The binder covers a surface of the target made of short strands and the loops beside them, where exposed aromatic side chains lie near an open strand edge. The target is an FHA domain-containing protein from Sessilibacter corallicola, and the binder is a 69-residue minibinder. Every structure here is a model, and every verdict on binding is predicted from its interface rather than measured.

Target sequence: MTVPSVKENLSQWSLVANDSWIKGQRFQLAKGAQTIGRSTDATLTFPSKHLSRLHAEITVSEDFLFVTDLKSANGTFVNGKLINSAKIKPGDHIRFDQFSFVVEGPQNHA

Starting binder: QSSYYDTYKIILKAKKDVKKIARKIRAVLRKLGIEAVIWRENNGTIYVYYKKEKAKGINVYDKLKKLLQ

The predicted pose of the binder on its target:
Amino acid sequence: MTVPSVKENLSQWSLVANDSWIKGQRFQLAKGAQTIGRSTDATLTFPSKHLSRLHAEITVSEDFLFVTDLKSANGTFVNGKLINSAKIKPGDHIRFDQFSFVVEGPQNHA
Amino acid sequence: QSSYYDTYKIILKAKKDVKKIARKIRAVLRKLGIEAVIWRENNGTIYVYYKKEKAKGINVYDKLKKLLQ
Repeated sequence: MTVPSVKENLSQWSLVANDSWIKGQRFQLAKGAQTIGRSTDATLTFPSKHLSRLHAEITVSEDFLFVTDLKSANGTFVNGKLINSAKIKPGDHIRFDQFSFVVEGPQNHA
Repeated sequence: QSSYYDTYKIILKAKKDVKKIARKIRAVLRKLGIEAVIWRENNGTIYVYYKKEKAKGINVYDKLKKLLQ
């Protein structure tokens, strides 16, 4: 009997949509960089004309998640505040246009 | 398929060329009048989310699965 291999790039960080028509959907983030935008070149692609083609980048490490705005036209917001770059904690809210997410990640035990 | 807020979710597994397949998925859906959120995982899994009301009796899964051949 064989056990399936664990994915090497697993992280404990996820975005959980908390608004719009995708509310409740979970997007588990891989370690490294992921992009968000309107283009299918992005890792997470949204059909909103109000997102830039490459809007933001999410960088995941062992203990940190950073969100960096990629000079988007309409901005990236963390807990309601426009940001250029922000270190994210579990429970933080990230928004790109109409799409808002609650961040899940490692808790107080690592 | 699962739904939240009247949303369908399709899960596709691409063996390679995941970006190219995602682009083709977008193109097929646009031709059908369907806007979608597309999420690509590193392992080749592609999640496609679209509003139930936009599908109107279209078997979207069958149309997208052909792109994996």

Each trial makes swaps in the parent sequence, meaning the best binder so far, and is compared with it.

## Trial 1: positions 4, 9 and 23

Binder Tyr4, in a loop, rests against target Lys23 and Gly24. Lys9, in strand 1, grazes target Gln25, and Arg23, in the first helix, grazes target Thr40. What does p.Tyr4Trp/p.Lys9Gly/p.Arg23Pro do?

Prediction: The variant comes out far behind. Trp4 keeps only target Lys23, Gly9 loses touch, and Pro23 meets target Thr40. Glycine in a strand and proline in a helix may both weaken the fold.

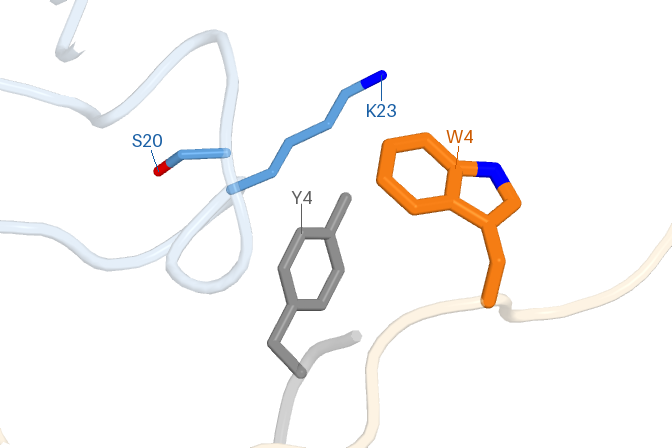
The p.Tyr4Trp swap near target Ser20 and Lys23, with the old binder laid onto the new pose, the old side chain gray, the new one orange and target residues blue. Only one of the repeated predictions is pictured each time, with dashes for its possible hydrogen bonds; the discussion ignores those that don't recur across predictions.

## Trial 2: positions 7 and 36

Binder Thr7, in strand 1, lies against target Trp21 and hydrogen-bonds to its backbone. Loop residue Ala36 brushes target Trp21, Thr45, Phe46 and Pro47. How does p.Thr7Ser/p.Ala36Pro fare?

Prediction: It finishes about level with the parent sequence. Ser7 still touches target Trp21 without the hydrogen bond, and Pro36 stays at the fringe, suggesting that the bond is dispensable.

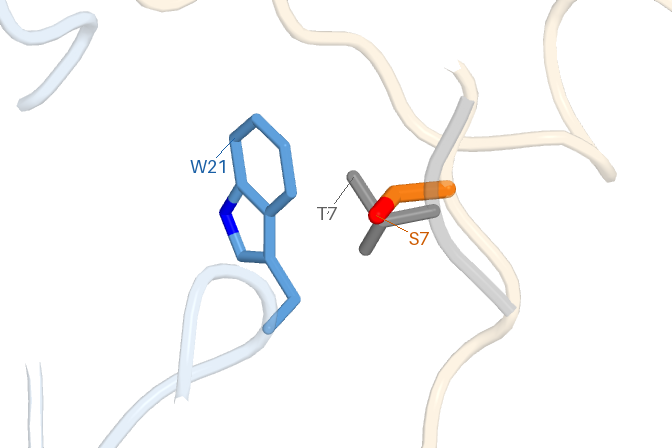
The p.Thr7Ser swap beside target Trp21.

## Trial 3: positions 7, 36 and 51

Binder Lys51, in strand 3, also leans on target Trp21. What happens when it changes along with the previous pair, in p.Thr7Ser/p.Ala36Pro/p.Lys51Gln?

Prediction: Again the result is roughly a tie. Gln51 keeps the contact, and Ser7 hydrogen-bonds to target Gln25. Only position 51 differs from trial 2, so its positive charge appears unnecessary here.

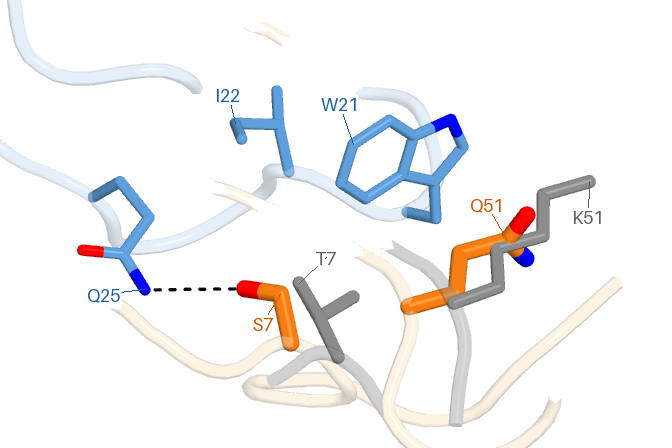
The p.Thr7Ser and p.Lys51Gln swaps near target Trp21, Ile22 and Gln25.

## Trial 4: positions 4, 7 and 39

Binder Trp39, in strand 2, spreads over target Phe27, Gln28, Thr43 and Leu44. Tyr4 and Thr7 still meet the target loop around Trp21 and Lys23. Where does p.Tyr4Val/p.Thr7Ser/p.Trp39Gln land?

Prediction: This design comes out ahead and becomes the parent sequence, carrying all three swaps forward. Gln39 still touches target Phe27 and Leu44 and adds a hydrogen bond to the backbone of target Gln28. Ser7 bonds to target Gln25, while Val4 makes only faint contact. Glutamine may suit a site offering both greasy side chains and a free backbone group, though no swap is tested alone.

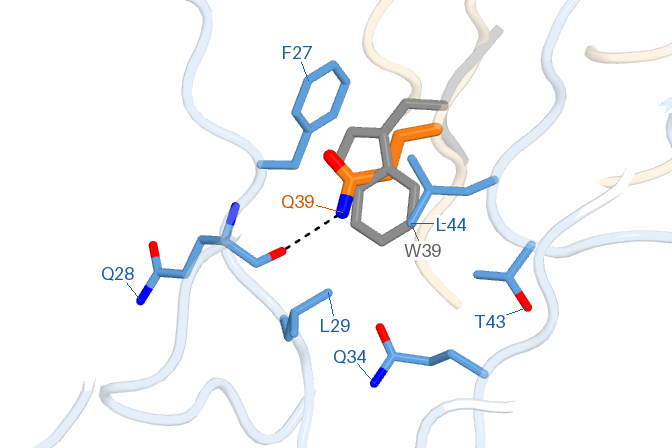
The p.Trp39Gln swap among target Phe27, Gln28, Thr43 and Leu44.

## Trial 5: positions 7 and 16

Binder Ser7 now engages target Trp21 and Gln25, while loop residue Lys16 has no lasting partner on the target. What comes of p.Ser7Gly/p.Lys16Ala?

Prediction: The pair falls behind. Neither new residue holds a contact, and binder Asp6 loses its contact with target Trp21. Removing the serine side chain is the likelier cause, since glycine offers no hydroxyl and can loosen a strand.

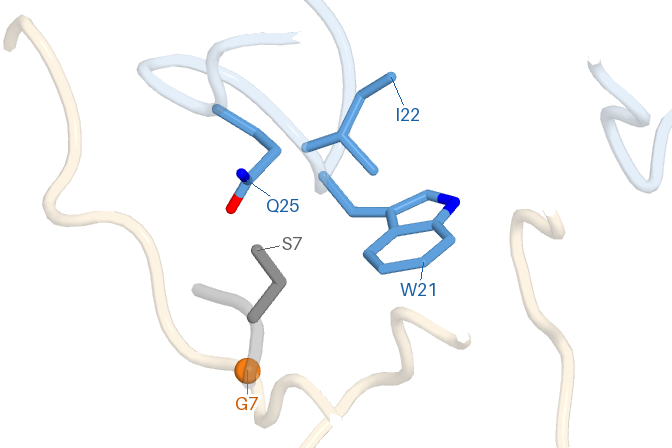
The p.Ser7Gly swap near target Trp21, Ile22 and Gln25.

## Trial 6: positions 6, 16 and 19

Binder Asp6 sits in a loop against target Trp21, Lys16 is unengaged, and Lys19, in the first helix, forms a salt bridge with target Asp41. Does p.Asp6Ser/p.Lys16Met/p.Lys19Gln shift the balance?

Prediction: Little changes. Ser6 keeps the tryptophan contact, Met16 remains unengaged, and Gln19 only skims target Thr40 and Asp41. The lost salt bridge may be worth little because water competes for exposed charges.

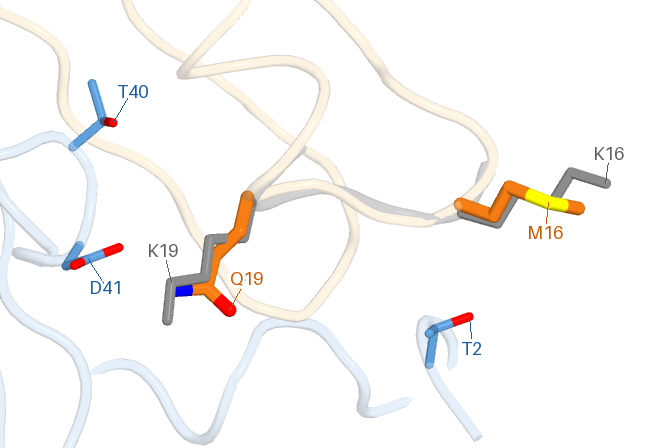
The p.Lys19Gln and p.Lys16Met swaps with target Thr2, Thr40 and Asp41.

## Trial 7: positions 23 and 37

Binder Val37, in strand 2, nestles among target Trp21, Phe27 and Phe46, and Arg23 is in slight contact with target Thr40. What follows from p.Arg23Met/p.Val37Arg?

Prediction: The design drops far behind, and the model cannot place it on the target with confidence. Its contacts are therefore unknown, but a long, charged arginine probably fits poorly in the hydrophobic patch that holds valine.

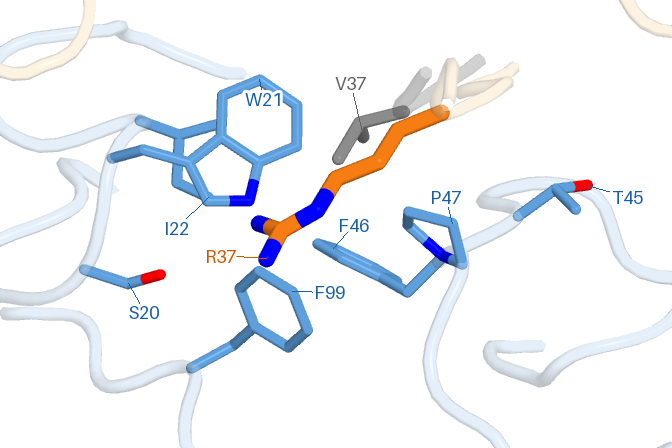
The p.Val37Arg swap near target Trp21, Ile22 and Phe46, with the variant laid onto the earlier design's pose.

## Trial 8: positions 26 and 50

From the first helix, binder Arg26 touches target Thr40 and hydrogen-bonds to the backbone of target Arg38. Tyr50, in strand 3, grazes target Trp21. How does p.Arg26Thr/p.Tyr50Asn compare?

Prediction: It trails the parent sequence. Thr26 keeps target Thr40 but loses the hydrogen bond, probably for lack of reach. Asn50 remains marginal at the interface, although losing the aromatic ring could affect the binder's fold.

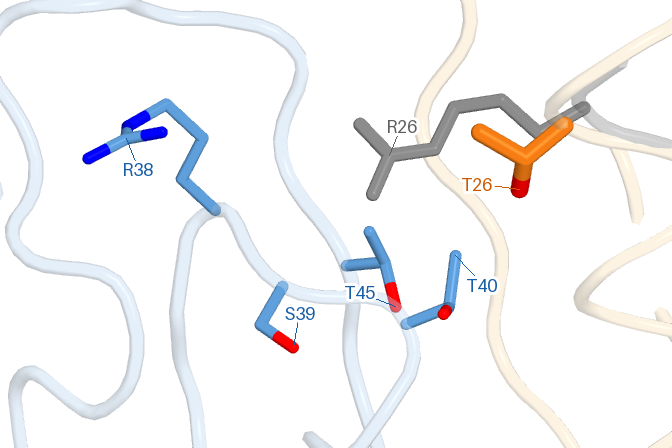
The p.Arg26Thr swap near target Arg38, Ser39 and Thr40.

## Trial 9: positions 42 and 51

Binder Asn42, in the loop after strand 2, has no regular target contact, and Lys51 lies along target Trp21. What is the effect of p.Asn42Pro/p.Lys51Gln?

Prediction: The variant ends up behind. Pro42 reaches target Ala30 and Gln51 keeps target Trp21, but binder Tyr5 and Asp6 lose contacts. Since Gln51 was tolerated in trial 3, proline distorting the loop is the more plausible explanation.

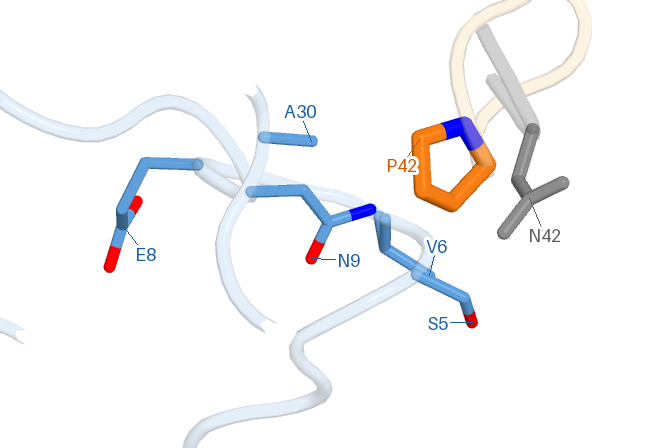
The p.Asn42Pro swap with target Val6, Glu8 and Ala30.

## Trial 10: positions 40 and 51

Binder Arg40, in strand 2, lies against target Thr43, pairs with it backbone to backbone, and hydrogen-bonds to the backbone of target Asp41. Lys51 flanks target Trp21. What does p.Arg40Asn/p.Lys51Asp bring?

Prediction: It comes out well behind, by a large margin. Asn40 preserves the strand pairing and bonds to target Ala42 instead of Asp41, but no longer packs against target Thr43. Asp51 still touches the tryptophan. Both swaps shorten a side chain and remove positive charge, and either could be costly.

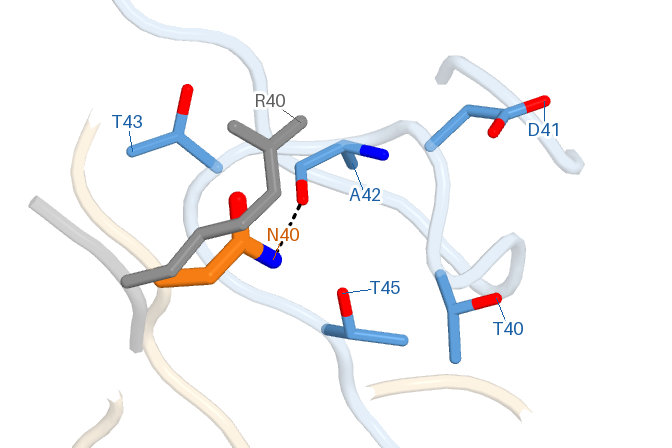
The p.Arg40Asn swap beside target Asp41, Ala42 and Thr43.

## Trial 11: positions 37, 43 and 51

Binder Val37 occupies the aromatic patch, Lys51 borders it at target Trp21, and loop residue Asn43 brushes target Val6. How does p.Val37Thr/p.Asn43Thr/p.Lys51Arg turn out?

Prediction: These swaps leave the design far behind. Thr37 keeps target Phe27 and Phe46 but loses Trp21, which Arg51 still touches, and binder Thr43 makes no stable contact. Threonine has valine's shape, so placing its hydroxyl among aromatic rings may be the problem.

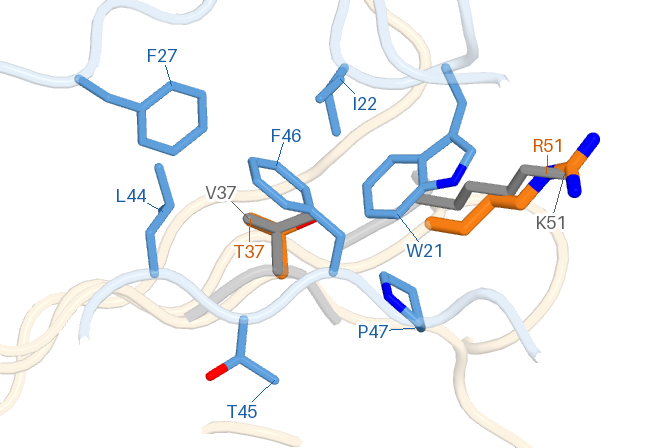
The p.Val37Thr and p.Lys51Arg swaps near target Trp21, Phe27 and Phe46.

## Trial 12: positions 7, 37 and 49

Binder Tyr49, in strand 3, covers target Gln25 and Phe27 and hydrogen-bonds to the backbone of target Arg26. Ser7 and Val37 both touch target Trp21. What about p.Ser7Thr/p.Val37Ile/p.Tyr49Asp?

Prediction: The result is far behind the parent sequence. Thr7 keeps serine's contacts and Ile37 adds target Ile22, but Asp49 hardly reaches the surface. Trading a broad ring for a short acid is the likeliest cause, though crowding by isoleucine cannot be excluded.

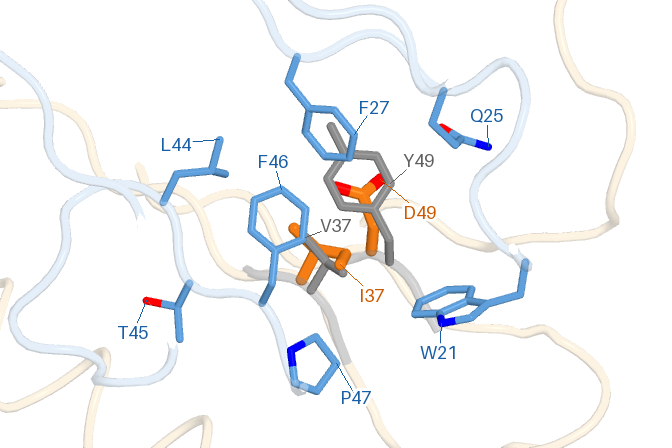
The p.Val37Ile and p.Tyr49Asp swaps near target Trp21, Gln25, Phe27 and Phe46.

## Trial 13: positions 41 and 49

Binder Glu41, in strand 2, grazes target Leu10, while Tyr49 spans target Gln25 to Phe27. Where does p.Glu41Asn/p.Tyr49Glu stand?

Prediction: It comes out behind. Asn41 stays peripheral. Glu49 touches and hydrogen-bonds to target Gln25 but gives up target Phe27 and the bond to target Arg26. As with aspartate, an acid seems a poor substitute for the ring.

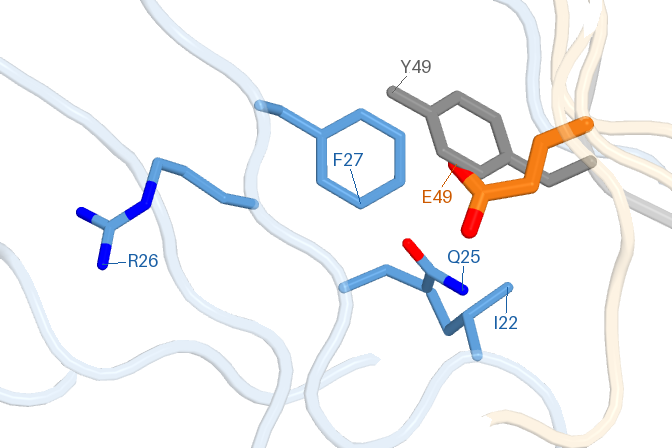
The p.Tyr49Glu swap near target Gln25, Arg26 and Phe27.

## Trial 14: positions 38 and 39

Binder Ile38 pairs its strand 2 backbone with target Thr45. Next door, Gln39 touches target Phe27 and Leu44 and bonds to target Gln28. What results from p.Ile38Val/p.Gln39Lys?

Prediction: The parent sequence stays ahead. Both hydrogen-bond pairings survive, but Lys39 loses target Phe27, and binder Glu41 sits near the like-charged target Glu8. Poorer packing and repulsion may both contribute.

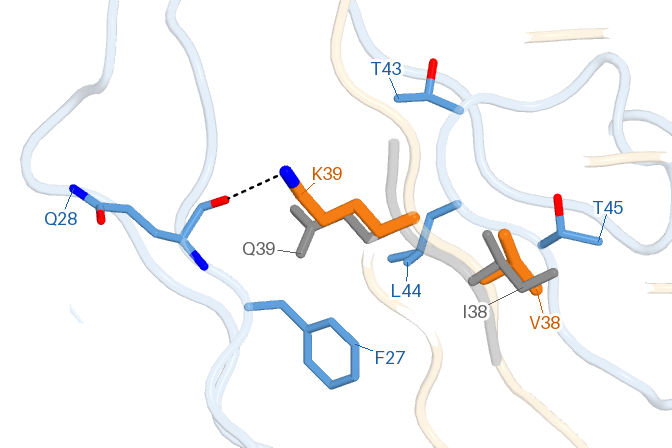
The p.Gln39Lys and p.Ile38Val swaps near target Phe27, Gln28, Leu44 and Thr45.

## Trial 15: positions 7 and 39

Binder Ser7 hydrogen-bonds to target Gln25, and Gln39 to the backbone of target Gln28. What if p.Ser7Thr/p.Gln39Trp restores both starting residues?

Prediction: The design falls behind. Thr7 bonds to the backbone of target Trp21 instead, and Trp39 regains broad contact but loses the bond to target Gln28. Because threonine and serine looked interchangeable in trials 2 and 3, this points to glutamine at 39 as the more useful residue.

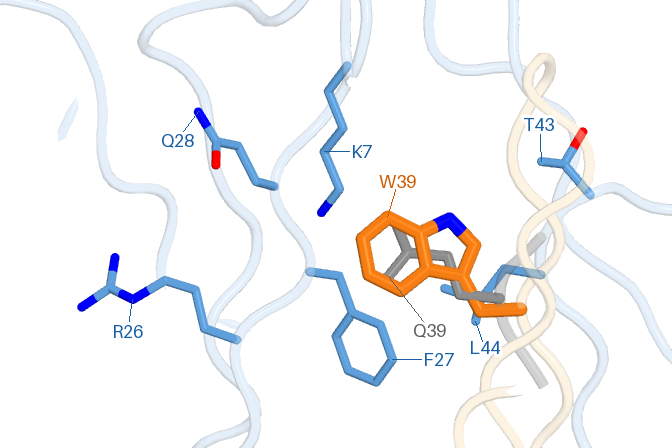
The p.Gln39Trp swap among target Phe27, Gln28, Thr43 and Leu44.

## Trial 16: positions 5 and 36

Binder Tyr5, in the opening loop, rests on target Gly24, and Ala36 skims target Trp21, Thr45 and Pro47. How does p.Tyr5Glu/p.Ala36Pro do?

Prediction: It comes out ahead, and both swaps enter the parent sequence. Glu5 just brushes target Lys23, and Pro36 stays marginal, while binder Val37 and Tyr49 both gain target Ile22. Glutamate may benefit from the nearby positive charge, and proline may steady the start of strand 2, but the contacts do not settle which matters.

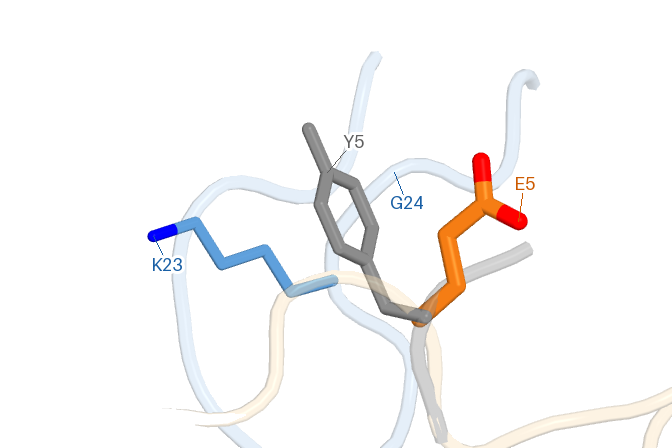
The p.Tyr5Glu swap beside target Lys23 and Gly24.

## The resulting design

The best design overall is that of trial 16, p.Tyr4Val/p.Tyr5Glu/p.Thr7Ser/p.Ala36Pro/p.Trp39Gln relative to the start. It comes out ahead of the starting binder in the prediction, with a confidently modeled interface.

Final binder: QSSVEDSYKIILKAKKDVKKIARKIRAVLRKLGIEPVIQRENNGTIYVYYKKEKAKGINVYDKLKKLLQ

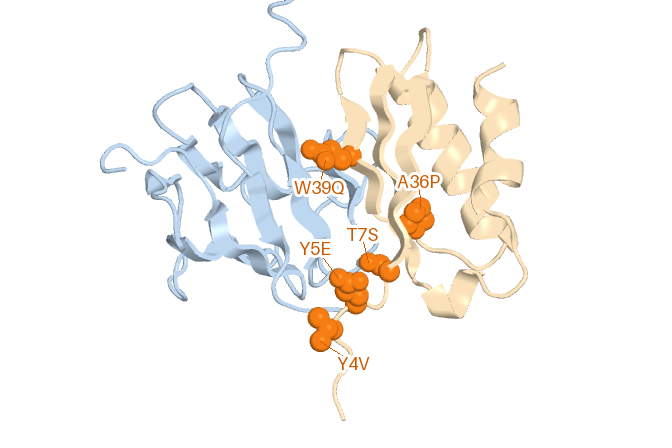
The whole final complex, with the target pale blue, the binder pale orange and side chains that differ from the start as orange spheres.

## What this target wants

The predictions favor a binder strand that pairs with target Thr43 and Thr45 through the backbone of positions 40 and 38. Beside it, they favor a compact hydrophobic residue at 37, for target Trp21, Ile22, Phe27 and Phe46, and an aromatic ring at 49, over target Gln25 and Phe27. Glutamine at 39 combines packing with a backbone hydrogen bond, arginines at 26 and 40 reach the target loop from Arg38 to Thr43, and a small hydroxyl side chain at 7 serves target Trp21 and Gln25. Positions 6, 16 and 19 appear more forgiving, and the tyrosines at 4 and 5 can be replaced.

The predictions disfavor designs with polar or charged residues at 37, acids at 49, short side chains at 26 or 40, glycine in strand 1, or proline at 23 or 42. Each of these came with other swaps, so the individual preferences remain inferences.